# Side-chain changes in a minibinder against a PPOX class F420-dependent enzyme

The starting design was a helical minibinder of 70 residues that lay with its third helix across the target, a PPOX class probable F420-dependent enzyme from Actinomycetota.

Target sequence: MPEPLSAEVRELLARPNPAVIATVRPDGSPVSVATWYLLDGDRILVNMDEGRRRLEWLRQDPRVSLTALAEGDWYTHVSVQGRVVEWRDDEDLADIDRLSRHYGGGAYPNRERRRVSAWIEVEHVHGWGRVAARG

Starting design: SFFSPAARFIEALVEFFESSSLSKEEKREAIREFQALVSEAARKGELSAAEIQYFRELLQDMGDDVDDDY

Here is the predicted structure of the unmutated complex.
Amino acid sequence: MPEPLSAEVRELLARPNPAVIATVRPDGSPVSVATWYLLDGDRILVNMDEGRRRLEWLRQDPRVSLTALAEGDWYTHVSVQGRVVEWRDDEDLADIDRLSRHYGGGAYPNRERRRVSAWIEVEHVHGWGRVAARG
Amino acid sequence: SFFSPAARFIEALVEFFESSSLSKEEKREAIREFQALVSEAARKGELSAAEIQYFRELLQDMGDDVDDDY
Repeated sequence: MPEPLSAEVRELLARPNPAVIATVRPDGSPVSVATWYLLDGDRILVNMDEGRRRLEWLRQDPRVSLTALAEGDWYTHVSVQGRVVEWRDDEDLADIDRLSRHYGGGAYPNRERRRVSAWIEVEHVHGWGRVAARG
Repeated sequence: SFFSPAARFIEALVEFFESSSLSKEEKREAIREFQALVSEAARKGELSAAEIQYFRELLQDMGDDVDDDY
């Protein structure tokens, strides 16, 4: 069941925050990396090169944890747990360009590689500081 | 592609690395050198935010490849 996002959590997630995404390898191990993300309605959009190992991990196990930290305020952050529920080939690179412009980068520089978008449905939300969320 | 000159230089080095036969430790050292090059170029303002993210993603996956081969 998706969990609703409070106004405060939604406002934080709508910013181009530093974020870390954790995914599950085939052996069950967690791996986490820095990532761009975009709040897209009630879901979180991420985008990857089609050849990345993380893409194949997510196709096998769609569970995700993502933590976004308010820039310049270590004590304000939100963590979401959820899963990928939708995939799309980013054939015209429109999705990665949305992310790039959101983070201040203009058009994404690599135009030759294929990319894949994934939408994460949010199942649990845990906020700290100004964005403490209801459980 | 919309790569800056600094990004094209780093990309060419990565391509050369990918064509080379290197030990696992040599690959790790090369990845560290690429990270240093990206960080230095970023500090100098020679890379856009998008170029920095492109290399971050690339180097993350290269590291995963080296770790998975053992």

The binder's N-terminal loop and the early part of helix 3 met the target loop running from Gly105 to Glu112. The middle of the helix passed the target's Trp36 and Val33, and its acidic far end faced target Arg52, Arg53 and Arg25. All structures here were computed, and every reported effect rests on a model's assessment of the interface, not on measurement.

## Q53L and D61R

Binder Gln53 rested on target Trp36, while binder Asp61 lay against target Arg52 and hydrogen-bonded to the backbone of Arg53. Changing both was predicted to diminish binding sharply, and no reliable pose emerged. An arginine among the target's arginines may have been repelled, though the leucine could also have contributed. The starting design remained the working design.

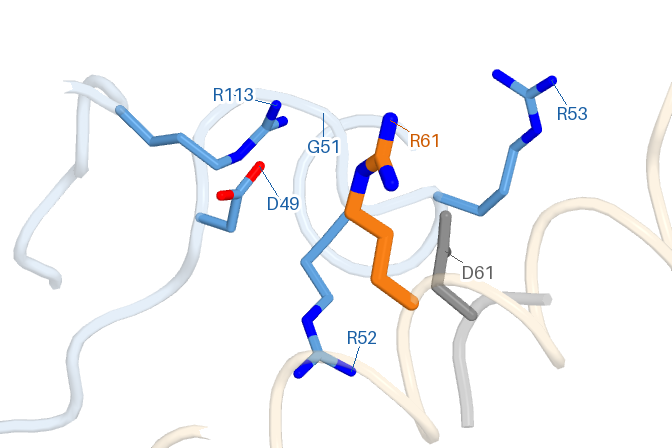
D61R near target Asp49, Arg52 and Arg53, with the old side chain gray, the new one orange and target residues blue. Here and below, any dashes link polar atoms that lie close in one sampled model; a bond that most other predictions lack is treated as absent in the text.

## D65F and D68S

Both binder aspartates formed salt bridges with target Arg53, and Asp68 made another with Arg25. The mutant was predicted to diminish binding and was set aside. Phe65 still leaned on target Arg53, but Ser68 only grazed it. Giving up these charge pairs together probably cost more than the aromatic contact returned.

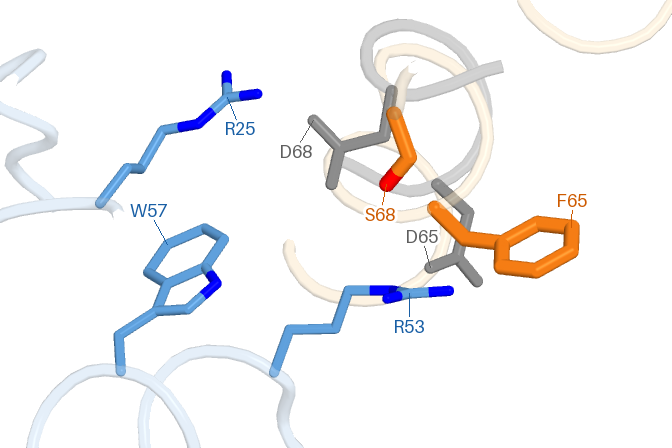
D65F and D68S with target Arg25, Arg53 and Trp57.

## Y54L

Binder Tyr54 lay against target Tyr108 and Asn110, hydrogen-bonding to the latter. Leucine here was predicted to diminish binding severely, and the model could no longer place the binder with confidence. Leucine has neither the flat ring nor the hydroxyl, and either may matter against this loop. The tyrosine stayed.

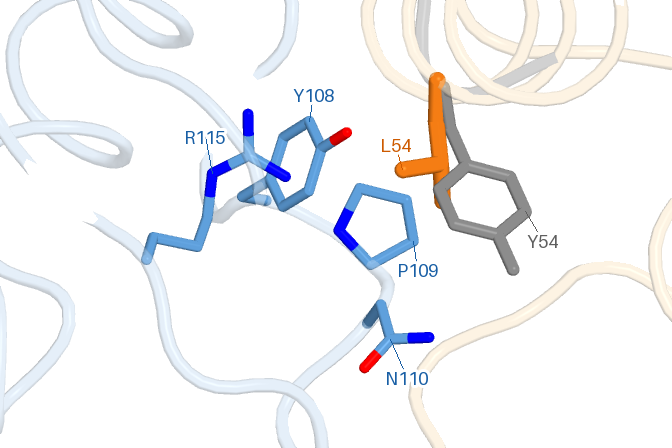
Y54L laid onto the earlier pose, beside target Tyr108, Pro109 and Asn110.

## L37A

Leu37, in the binder's second helix, had no consistent contact with the target. Trimming it to alanine was predicted to diminish binding, so leucine was retained. Ala37 made no steady contact either, and binder Ser1 lost a hydrogen bond to target Glu112. The contacts explain little here; the leucine may support the binder's own fold.

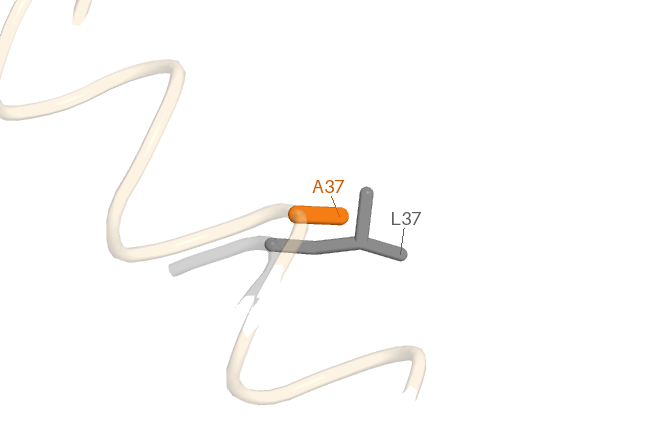
L37A, with no target residue close enough to be drawn.

## L58K and D61E

Binder Leu58 made no regular contact with the target, whereas Asp61 touched target Arg52 and bonded to the Arg53 backbone. A large drop in binding was predicted for this mutant, which had no dependable pose and was discarded. Glutamate kept the charge, but its extra length may have spoiled the backbone bond, or the lysine may have disturbed the binder's helix packing.

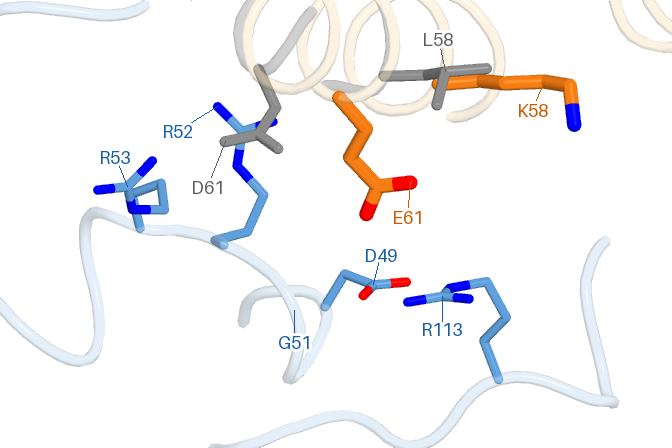
L58K and D61E near target Asp49, Arg52 and Arg53.

## A50L

Binder Ala50 sat against target Gly105 and Pro109. The change to leucine was predicted to diminish binding greatly, leaving no convincing pose. A methyl group lets a helix approach a loop closely, and the larger side chain probably interfered with that fit. The working design was still the original.

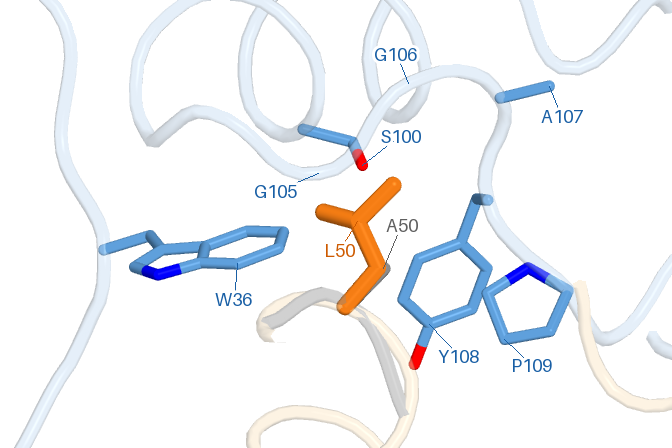
A50L laid onto the earlier pose, with target Trp36, Gly105 and Pro109.

## F2V and E57Y

Binder Phe2 touched target Ala107 and Arg111 and shared a backbone hydrogen bond with Pro109. Binder Glu57 bonded to the backbone of target Asp49, lay against Arg52 and paired with Arg115. Together the changes were predicted to diminish binding, and neither was kept. The binder adopted a different pose, with Val2 making no steady contact and Tyr57 on target Thr35 and Trp36. Losing either anchor could have prompted the shift.

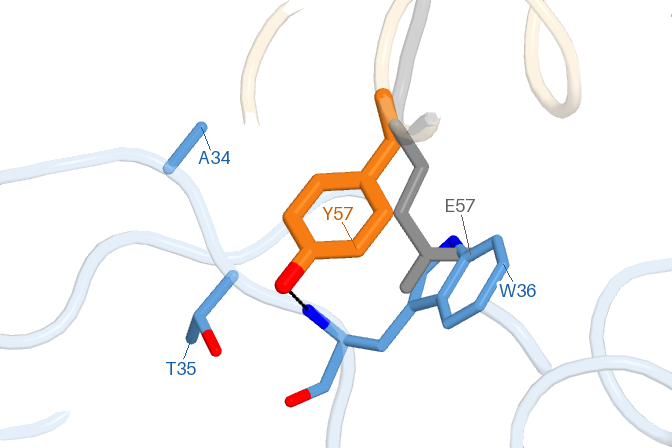
E57Y with target Ala34, Thr35 and Trp36, the old binder laid onto the new pose.

## Q53H

Binder Gln53 had only target Trp36 as a partner. Histidine in its place was predicted to boost binding, and this mutant became the working design. His53 kept the tryptophan contact and also reached target Tyr108, packing against it and forming a hydrogen bond. A ring that is both flat and polar seems to suit these aromatic neighbours. Binder Ser1 lost a hydrogen bond to target Glu112 here too, which suggests that bond was dispensable.

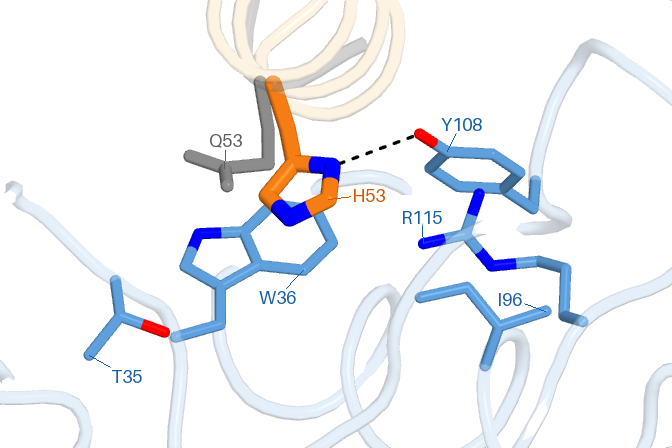
Q53H among target Trp36, Ile96 and Tyr108.

## E51L and D65N

Binder Glu51 lay on target Pro109, and binder Asp65 formed a salt bridge with target Arg53. This pair was predicted to diminish binding markedly and went no further. Leu51 still touched the proline, and Asn65 hydrogen-bonded to the arginine. Binder Asp61 and Asp64 gained salt bridges to target Arg52, but binder Phe2 lost its backbone bond to target Pro109. A looser hold on that loop may have contributed, though the contacts hardly account for so large an effect.

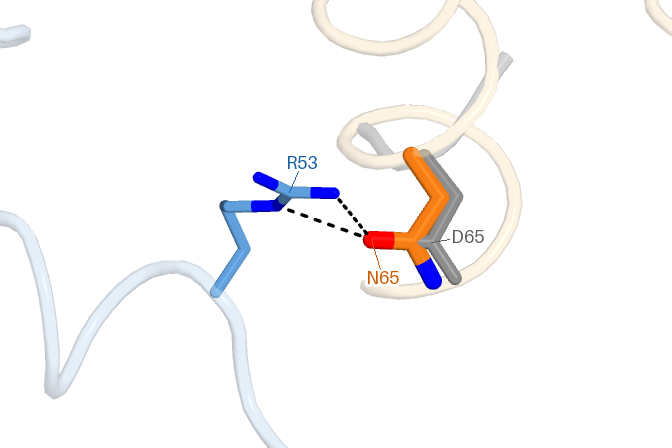
D65N beside target Arg53.

## A49V and D65R

Binder Ala49 only brushed target Trp36 and the stretch from Tyr103 to Gly105, while Asp65 paired with target Arg53. The mutant was predicted to boost binding, and both changes joined His53 in the working design.

Val49 settled on target Gly105. Arg65 hydrogen-bonded to the backbone of target Gly51 and lay against Arg53 despite their like charges. Elsewhere, binder Ser1 regained hydrogen bonding to target Glu112, and binder Asp64 gained a salt bridge to target Arg54. Closer packing or the new bonds may have outweighed the lost charge pair, but neither change was tested alone.

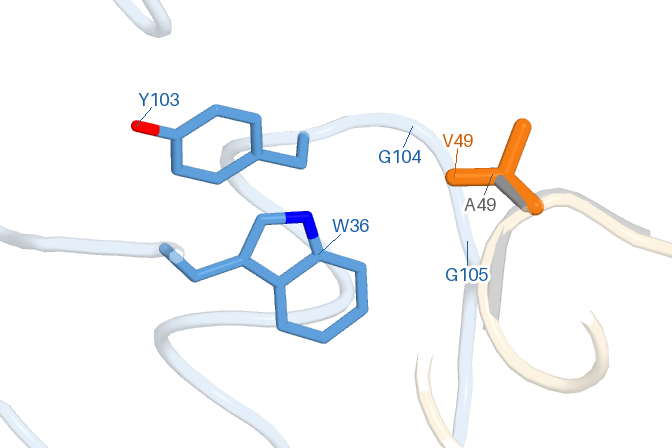
A49V with target Trp36, Tyr103, Gly104 and Gly105.

## E51L and E57N

Binder Glu51 still touched target Pro109. Binder Glu57 now bridged both target Arg52 and Arg115, besides bonding to the Asp49 backbone. Replacing the two glutamates was predicted to diminish binding steeply; no trustworthy pose was found, and both were retained. A short, neutral asparagine cannot make those salt bridges, but E51L had already appeared in another poor mutant and may share the blame.

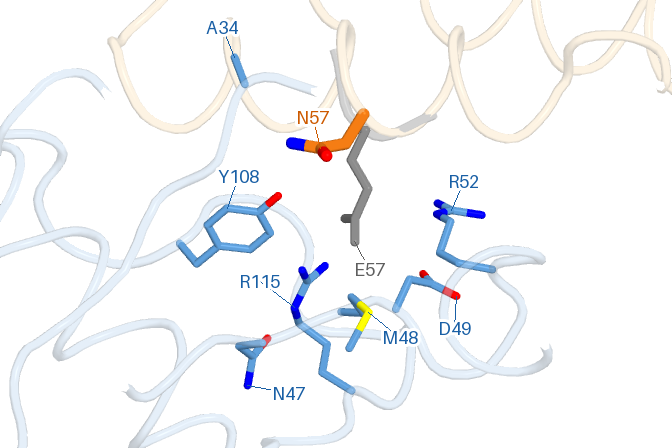
E57N laid onto the earlier pose, near target Asp49, Arg52 and Arg115.

## D64F

Binder Asp64 paired with target Arg54 and rested on Trp57. Phenylalanine was predicted to leave binding essentially unchanged, so the working design kept aspartate. Phe64 spread over target Val31, Val33, Arg53 and Trp57, and this nonpolar contact apparently made up for the missing salt bridge.

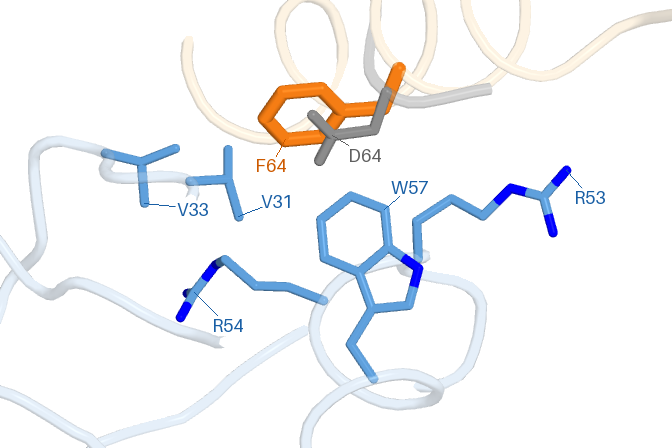
D64F among target Val31, Val33, Arg53, Arg54 and Trp57.

## A50L and R56M

By now binder Ala50 touched target Gly105, Tyr108 and Pro109, whereas binder Arg56 scarcely reached target Ala34. The combination was predicted to diminish binding and was dropped. Leu50 found room against target Trp36, Ser100, Gly104, Gly106 and Pro109, and Met56 packed on Ala34. However, binder Val49 left target Gly105, and binder Phe3 left target Asn110. As with the earlier A50L mutant, bulk at this position probably disturbed the fit against the loop.

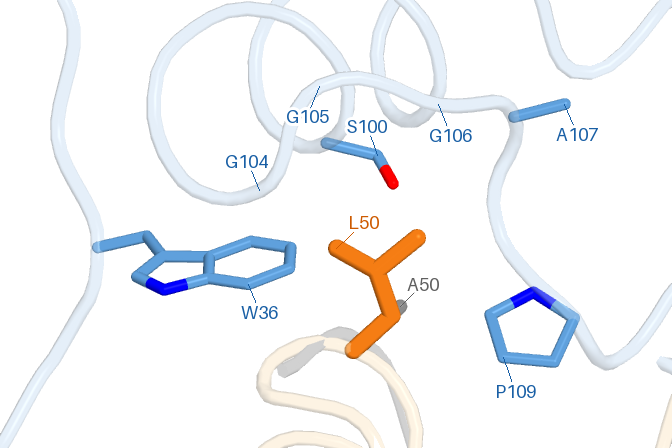
A50L with target Trp36, Ser100, Gly104, Gly106 and Pro109.

## A50H and E51D

Binder Ala50 and Glu51 both touched target Pro109, the alanine also meeting Gly105 and Tyr108. Changing them together was predicted to diminish binding, and the working design stood. His50 lay along target Tyr108, Pro109 and Asn110, while the shorter Asp51 had no steady partner. Binder Ser1 lost its hydrogen bonds to target Arg111 and Glu112. Crowding at position 50, lost reach at 51, or both could be responsible.

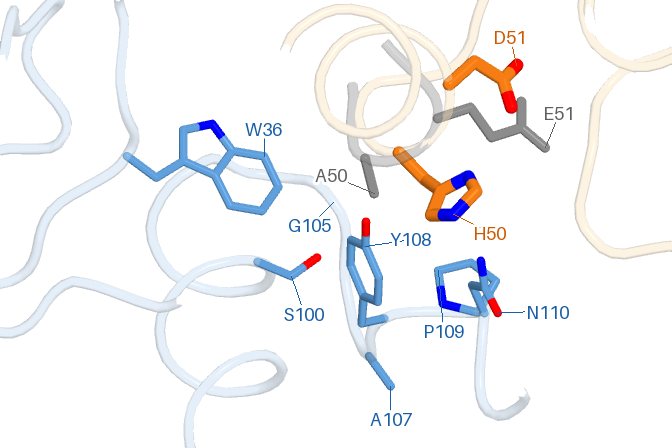
A50H and E51D near target Gly105, Tyr108, Pro109 and Asn110.

## D68E

Binder Asp68 formed salt bridges with target Arg25 and Arg53. Lengthening it to glutamate made no appreciable difference to predicted binding, and the change was not adopted. Glu68 kept the bridge to target Arg53 and traded Arg25 for packing and a hydrogen bond with Trp57, seemingly an even exchange.

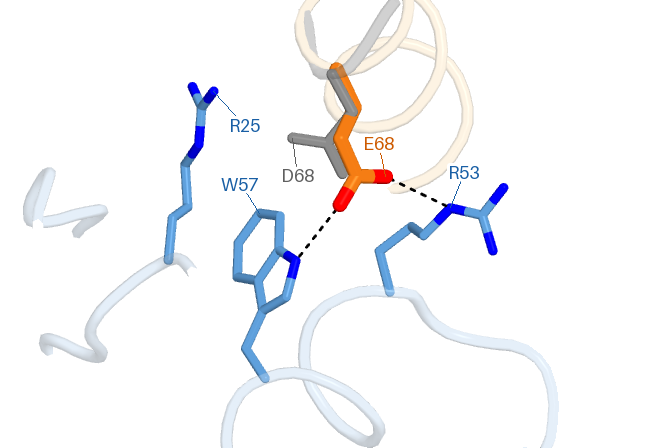
D68E with target Arg25, Arg53 and Trp57.

## V49Y and E57R

Binder Val49 sat on target Gly105, and binder Glu57 engaged target Arg52, Arg115 and the Asp49 backbone. The mutant was predicted to diminish binding drastically, gave no credible pose and was rejected. Reversing a charge between two arginines is a likely cause, although tyrosine may also have been too large against the glycine.

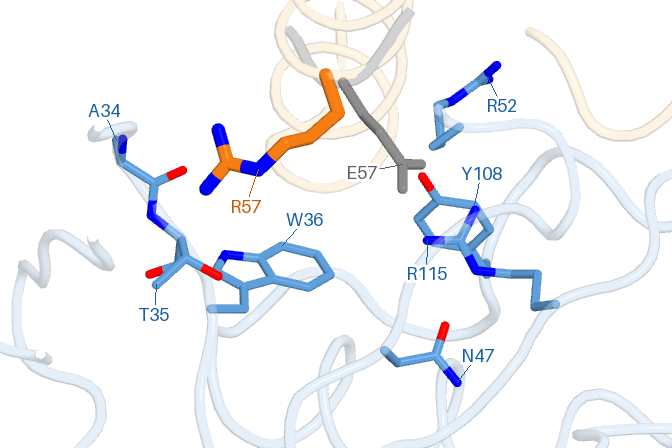
E57R laid onto the earlier pose, near target Asn47, Arg52 and Arg115.

## E11L and E51F

Glu11, in the binder's first helix, just grazed target Asn110, and binder Glu51 lay on target Pro109. These changes were predicted to diminish binding substantially and were not kept. Leu11 had no steady contact, Phe51 only skimmed the proline, and binder Ser1 lost its bonds to target Arg111 and Glu112. Nonpolar replacements seem to have gained nothing at this edge of the interface, though the size of the loss remains unexplained.

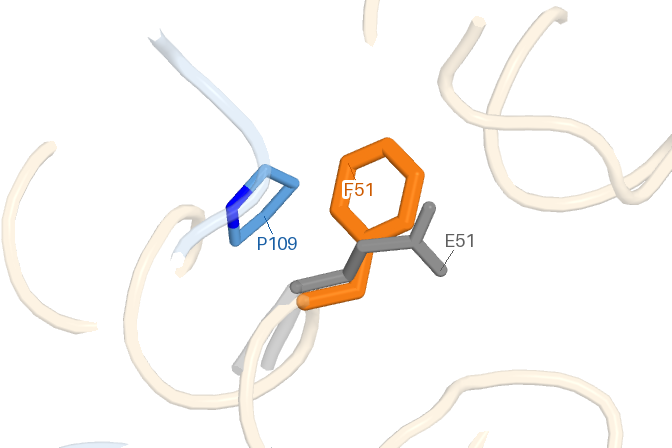
E51F beside target Pro109.

## What this target wants from a binder

The best design carried A49V, Q53H and D65R. It had a confidently modelled interface and was predicted to bind far better than the start.

Final design: SFFSPAARFIEALVEFFESSSLSKEEKREAIREFQALVSEAARKGELSVAEIHYFRELLQDMGDRVDDDY

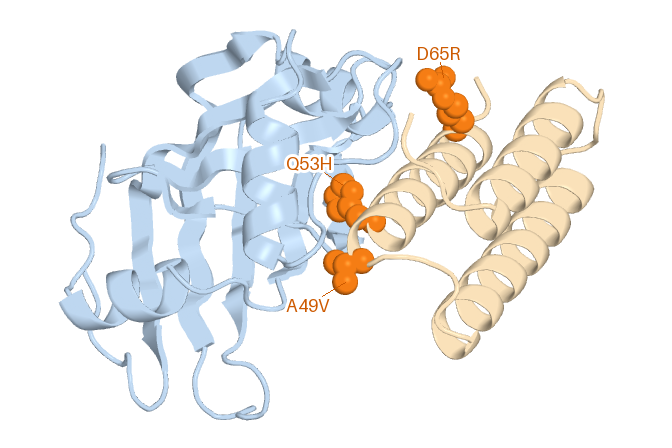
The final complex, with the target pale blue, the binder pale orange and the side chains that differ from the start as orange spheres.

The predictions favor a close fit to the target loop from Gly105 to Glu112. On the binder, that meant tyrosine at 54, a small alanine at 50, and histidine at 53 against target Trp36 and Tyr108. Binder Phe2 and Phe3 covered the same loop, and every mutant that replaced Glu51 fared worse, although each carried a second change.

Along the target's arginines, the predictions favor keeping binder Glu57 and Asp61, again on evidence from paired changes. The far end of the helix was more tolerant, accepting aspartate or phenylalanine at 64 and either acid at 68. Valine at 49 and arginine at 65 were favored as a pair, so not every residue facing the basic patch had to be acidic.

The changes to avoid, by these predictions, are added bulk at binder position 50, loss of Tyr54, nonpolar residues at 51, positive charge at 57 or 61, and trimming Leu37, which mattered despite having no steady contact with the target.